Researcher: A phenylalanine on one of the target's strands is surrounded by the binder's helix and both its strands. The target is a Penicillium phosphoglycerate mutase family protein, with this sequence: MPPKIHFVRHVQGVHNLGHEFWYVTDPQITDKGKAQCAQLREDFPRHSSIEMVVASPLRRAIHTALEGFSPVFERCPDLKLVLNPDLQETSDFPCDIGSDVAALRKEFEENSVSLDLDLMNDSWNQKAS

The starting minibinder is: QLSLKDREQSFVVPVTKLKKSKKKKRKAILKIIKKILKIIREDPDDDFGKNPDFVVYVEFAKTGKSYTKSLKSLGELQ

Here is the predicted structure of the unmutated complex.
């Protein structure tokens, strides 16, 4: 049976509030972003049949996945969130530069959903020079 | 108003690209995601791919019980 692959844009992050916030490194989601996650939870039909969830390692995308798709992880408690650097935004503005792997491990260590870091390395967040 | 349908693009993977082993299936899916990502980012007529990073979820339908009988693929892996 063919799988379906769904691409979802991240919820509102601090950098979306204006150009002055583009210089905030790896920005968090806003209160409106949290409300957008609640809408995603309501809109996601049947959180069954999902066998893989992958996110950009930028924090706004990680939070979108963990908070917006929390019913998927609740239904499948062994499912990990796969972080894939290929999904990250490519600009070199500070808002598109991610956190080090160690910082991500620490920030999300107490979350009930485990991160799958197999695709990550210590240089994932270095932009091309 | 962000809704899932307003923020999502969906693609059907051809069956012939699926692998039997779980490890090979995961690798194939990640490769397909990368191809789709390139298509999304290079589409000049659609703002969906402009300056975003994504969450991607992968739905596997069971044989003979798939809701996908009523769905039509709009995506192409090119």
């Amino acid at each position: 049976m063919p799988p379906k692959i769904h691409f979802v844009r991240h919820v509102q992050g601090v950098h979306n509030l204006g150009h002055e916030f583009w210089y905030v490194t790896d920005p968090q989601i806003t209160d409106k972003g949290k409300a957008q996650c609640a809408q995603l939870r309501e809109d996601f039909p049947r959180h069954s049949s999902i066998e893989m969830v992958v996110a950009s390692p930028l924090r706004r995308a990680i939070h979108t996945a963990l908070e917006g798709f929390s019913p998927v992880f609740e239904r499948c408690p062994d499912l990990k969130l796969v972080l894939n650097p290929d999904l990250q935004e490519t600009s070199d503005f500070p808002c598109d530069i991610g956190s080090d792997v160690a910082a991500l491990r620490k920030e999300f260590e107490e979350n009930s959903v485990s991160l799958d870091l197999d695709l990550m390395n210590d240089s994932w967040n270095q932009k091309a020079s | 108003q962000l809704s899932l349908k307003d923020r999502e693009q969906s693609f059907v993977v051809p069956v012939t690209k699926l692998k039997k082993s779980k490890k090979k299936k995961r690798k194939a899916i990640l490769k397909i995601i990368k191809k789709i990502l390139k298509i999304i980012r290079e589409d000049p007529d659609d703002d969906f791919g402009k300056n975003p990073d994504f969450v991607v979820y992968v739905e596997f339908a069971k044989t003979g019980k798939s809701y996908t009988k009523s769905l039509k693929s709009l995506g192409e892996l090119q």

Modeller: That residue is target F7, and the binder's strands pair with its strand on either side. All structures and outcomes here are computed, with no experiment behind them.

Researcher: What do E8→P and V56→I do in the binder's strands?

Modeller: They are predicted to impair binding. Proline loses E8's hydrogen bond to target H6, and neighbouring backbone pairing shifts, while I56 keeps valine's contacts. Proline probably disturbs the first strand, though neither mutation is isolated.

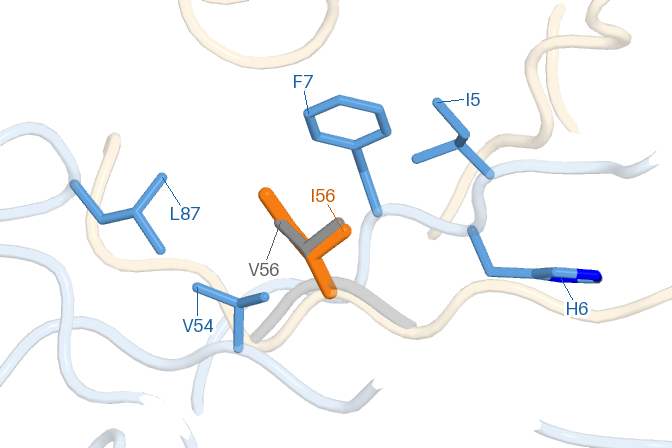
V56→I near target F7, V54 and L87, with the old side chain gray, the new orange and target residues blue. These views use one predicted model apiece and draw its polar contacts as dashes; some don't hold up in repeat predictions, and the text doesn't count them.

Researcher: And R7→E with D53→M, both in loops?

Modeller: This candidate is expected to be a weaker binder. E7 turns a like-charge encounter with target R9 into a salt bridge, but M53 gives up a salt bridge to target R60 and a hydrogen bond to target S56. Those losses may outweigh the gain.

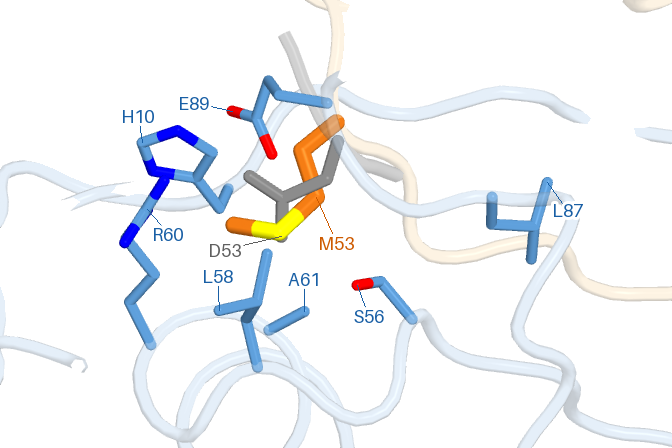
D53→M near target H10, S56 and R60.

Researcher: What about F11→L in the first strand and L37→R in the helix?

Modeller: They are predicted to be severely harmful. Both original side chains touch target F7, and L37 also meets target D86 and L87. The mutant cannot be placed reliably, so I can only suspect that this largely hydrophobic patch resists added charge or reduced coverage.

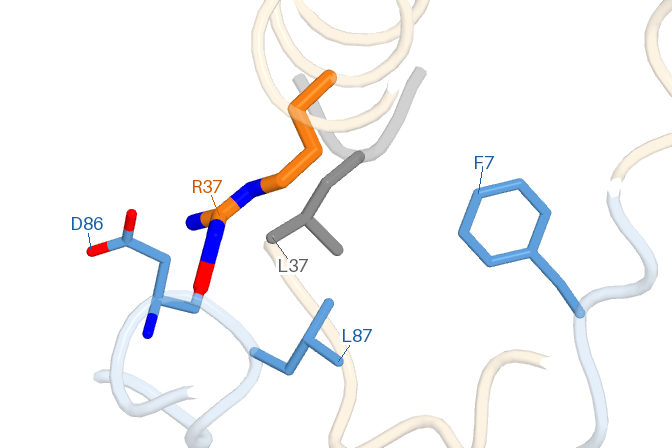
L37→R beside target F7, D86 and L87.

Researcher: How do P52→A and V55→A fare?

Modeller: They are predicted to improve binding, and both enter the best design so far. Where proline only grazed the target, A52 rests against target R9 and makes a backbone hydrogen bond to target E89. A55 keeps its strand pairing but leaves target A61. Binder K50 and D53 gain backbone bonds too, suggesting the loop settles better.

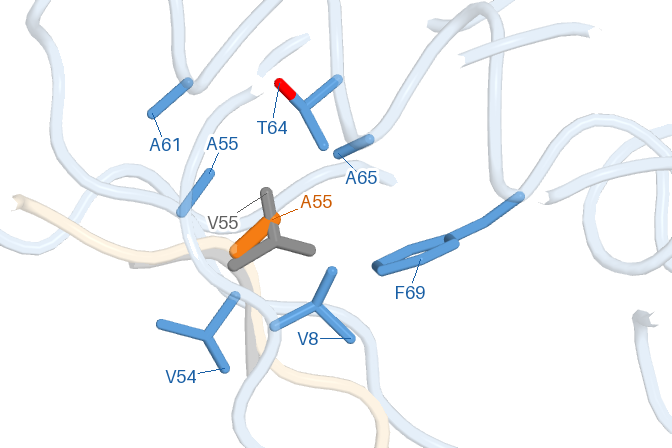
V55→A facing target A61, T64, A65 and F69.

Researcher: Building on that, what about E8→R and L74→K?

Modeller: The pair is predicted to be harmless, but is not kept. R8 still lies against target H6 and V8 without glutamate's hydrogen bond, so that bond looks dispensable. Loop position 74 has no lasting target contact either way.

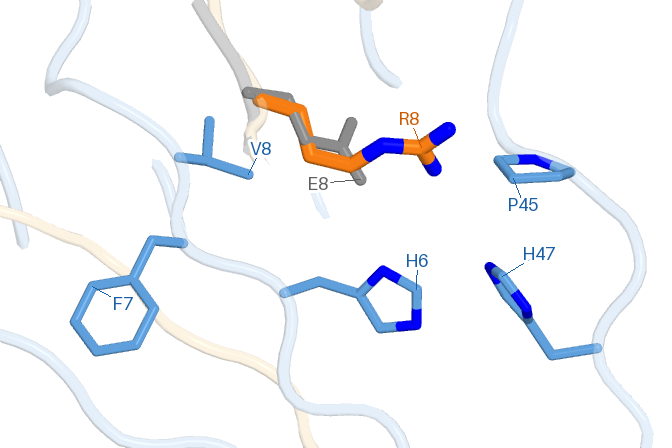
E8→R beside target H6 and V8.

Researcher: And V13→W with A52→N?

Modeller: Predicted binding is about the same, so neither stays. W13 keeps its backbone bond but loses valine's packing against target P3 and I5. N52 adds a hydrogen bond to target H10, while binder K50 loses one to target R9. Gains and losses may cancel.

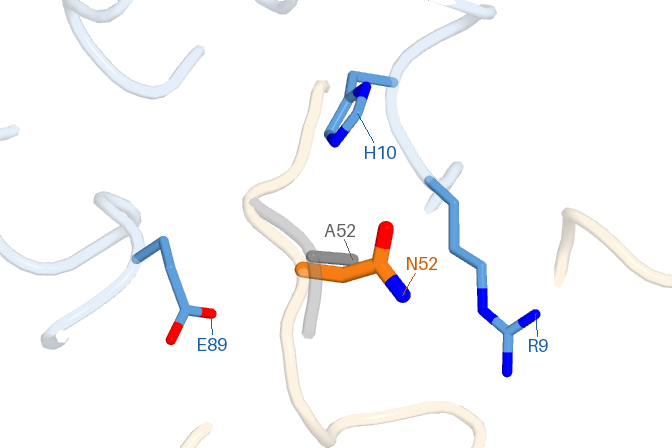
A52→N near target R9, H10 and E89.

Researcher: What comes of L30→Y and Y57→R?

Modeller: A far weaker binder is expected. On the second strand, Y57 sits among target H6, V8, F44, I50 and F69. Arginine hardly engages the target, its backbone pairing goes, and the binder shifts. Since Y30 retains leucine's contacts, charge at this greasy pocket is the likelier cause.

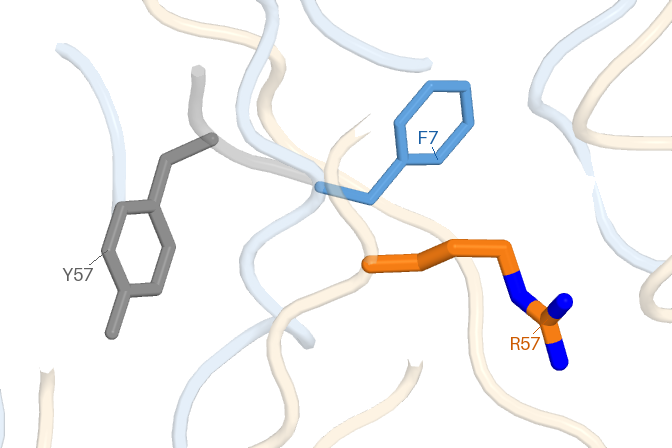
Y57→R near target F7, with the old binder laid onto the new pose.

Researcher: Suppose the mutations are L4→K, L18→W and E59→K?

Modeller: They are predicted to be harmless, and none is adopted. K4 lets go of target Q36, and W18 touches target P3 as leucine did. K59 loses hydrogen bonds to target H6 and S48, but its retained strand pairing and added packing may compensate.

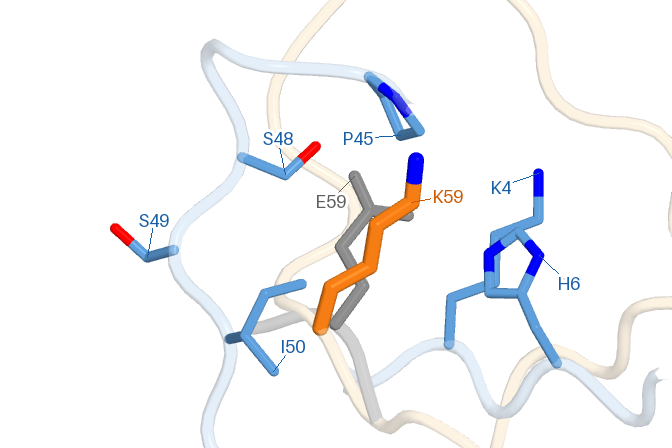
E59→K among target K4, H6, S48 and I50.

Researcher: How about E8→V, Y57→L and A61→V?

Modeller: This candidate is expected to be a stronger binder and becomes the best design so far. L57 stays paired and in the pocket, exchanging contact with target V8 for target V53. The binder's new V8 touches the target's V8, while position 61 remains peripheral. Leucine plausibly suits the pocket and valine the strand, but the credit cannot be divided.

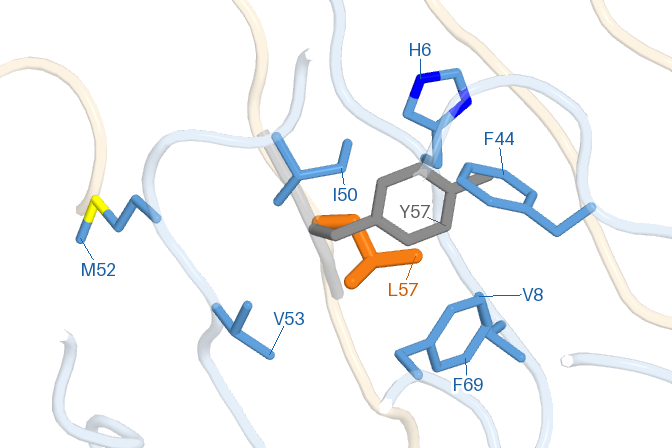
Y57→L among target F44, I50, V53 and F69.

Researcher: From there, what do F54→L and F60→E do?

Modeller: They are predicted to be harmful. At one end of the second strand, L54 loses the ring's contacts with target F7 and V8. At the other, E60 leaves target P3 and brings like charge near target E51. Lost packing and repulsion could both matter.

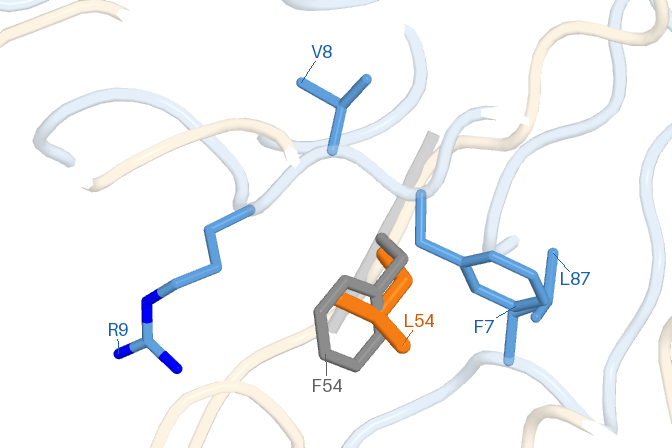
F54→L beside target F7, V8 and R9.

Researcher: And L30→P, A52→G and E59→A?

Modeller: Together they are predicted to impair binding. P30 loses packing against target M52 and V54, and proline tends to disrupt helices. G52 no longer leans on target R9. A59 forfeits a salt bridge to target R46 and hydrogen bonds to target H6 and S49. Any of these could contribute.

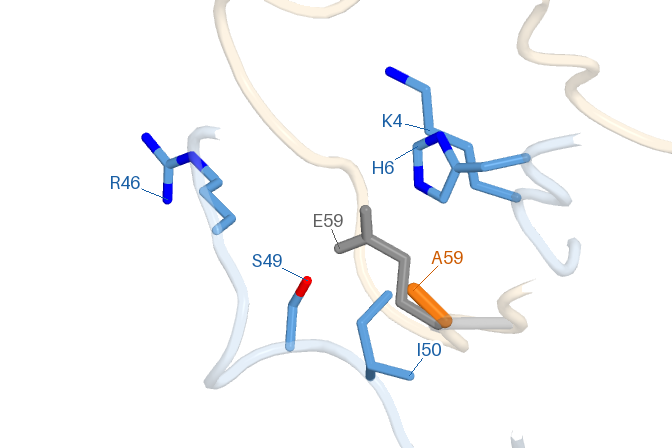
E59→A near target H6, R46 and S49.

Researcher: What about Q1→M with I32→R?

Modeller: That is expected to be a weaker binder, though the contacts do not clearly explain why. Position 1 remains unengaged, and helix residue 32 still touches target I5. Perhaps that hydrophobic neighbour suits isoleucine better than a charged group.

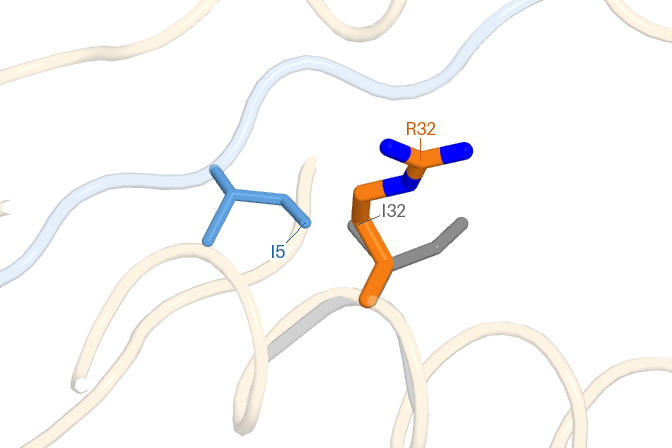
I32→R beside target I5.

Researcher: How does the first strand take Q9→F and F11→I?

Modeller: These mutations are predicted to be harmless, but are not carried forward. I11 loses side-chain contact with target F7 as F9 gains it, and both keep their backbone bonds. One ring may substitute for the other.

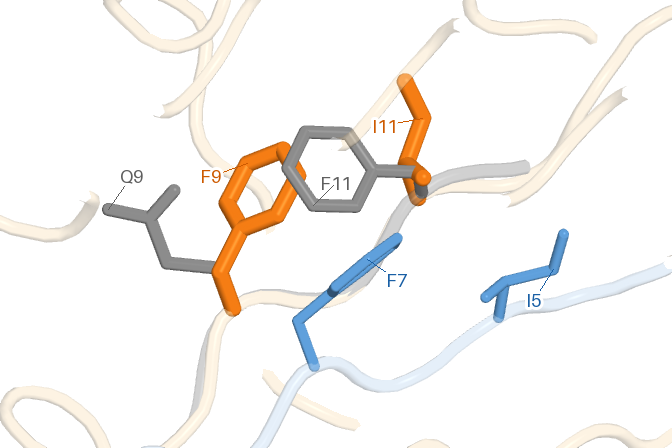
F11→I and Q9→F near target I5 and F7.

Researcher: And D53→K with F60→W?

Modeller: The combination is predicted to be harmful. K53 finds a salt bridge with target D96, but loses the hydrogen bond to target S56 and puts positive charge beside target R60, formerly a partner. W60 adds contact with target M1. I suspect the charge reversal, although packing is also lost elsewhere.

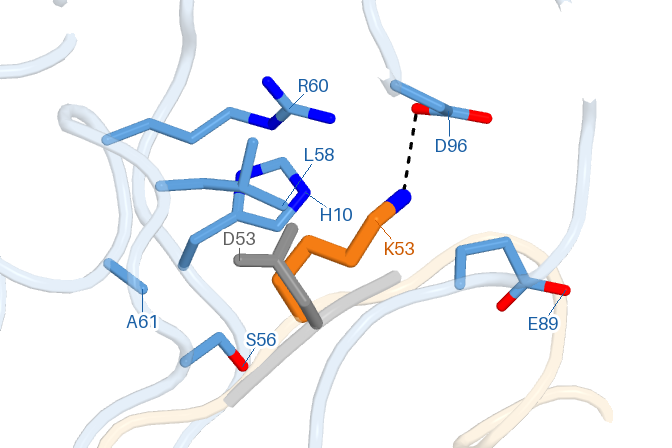
D53→K near target S56, R60 and D96.

Researcher: What happens with D47→L, D53→N and A55→D?

Modeller: Expect a weaker binder. N53 keeps the hydrogen bond to target S56 but not the salt bridge to target R60. D55 gains contacts with target A55, A61 and T64, yet burying an acid there is probably costly. Position 47 had little contact to lose.

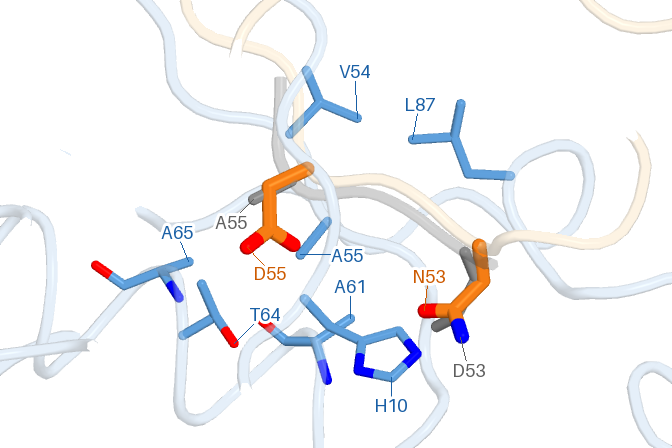
D53→N and A55→D near target H10, A61, T64 and A65.

Researcher: How about L57→E, E59→M and F60→W along the second strand?

Modeller: They are predicted to impair binding. E57 keeps most of leucine's neighbours, which places charge in the hydrophobic pocket. M59 loses glutamate's polar side-chain bonds, and W60 trades target P3 for P2. Backbone pairing survives, so side-chain chemistry seems the likelier problem.

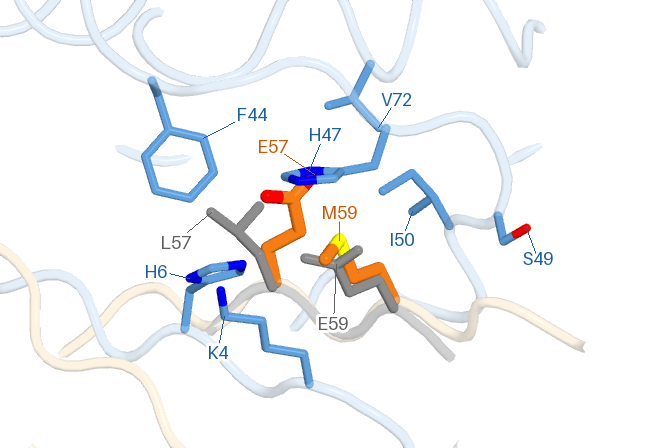
L57→E and E59→M among target H6, F44, I50 and K4.

Researcher: And L18→I, L30→F and K62→E?

Modeller: Little change in binding is predicted, and they are not kept. I18 and E62 still touch target P3 and M1, respectively. F30 exchanges target M52 and V54 for V82 while retaining target L119, apparently an even hydrophobic trade.

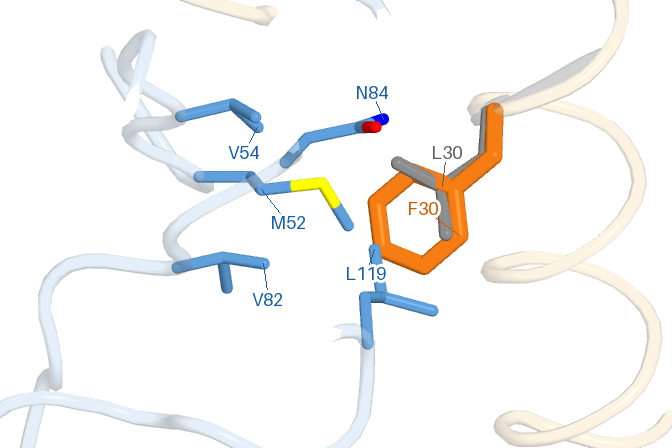
L30→F near target M52, V54, V82 and L119.

Researcher: Which design is best overall?

Modeller: The one carrying E8→V, P52→A, V55→A, Y57→L and A61→V. It is expected to be a much stronger binder than the start, with a confidently modelled interface. Its sequence is: QLSLKDRVQSFVVPVTKLKKSKKKKRKAILKIIKKILKIIREDPDDDFGKNADFAVLVEFVKTGKSYTKSLKSLGELQ

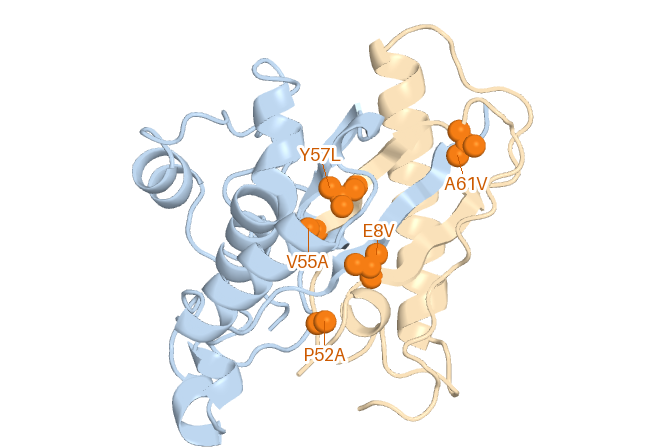
The whole final complex, with the target pale blue, the binder pale orange and side chains that differ from the start as orange spheres.

Researcher: So what does this target want from a binder?

Modeller: The predictions favor two strands pairing with the target's backbone, and hydrophobic cover for target I5 and F7 from binder F11, F54 and helix positions 32, 33, 36, 37 and 40. On the binder, they also favor aspartate at 53 for target S56 and R60, leucine at 57 for the pocket around target F44, alanine at 52 and 55, valine at 8, and hydrophobic residues at 30 and 60. Binder E59 makes polar contacts, though lysine appears tolerated there.

Because the mutations come in groups, these preferences are inferences. They argue against charge at binder positions 32, 37, 55 and 57, an acid at 60, losing the acid at 53, and proline at 8 or 30.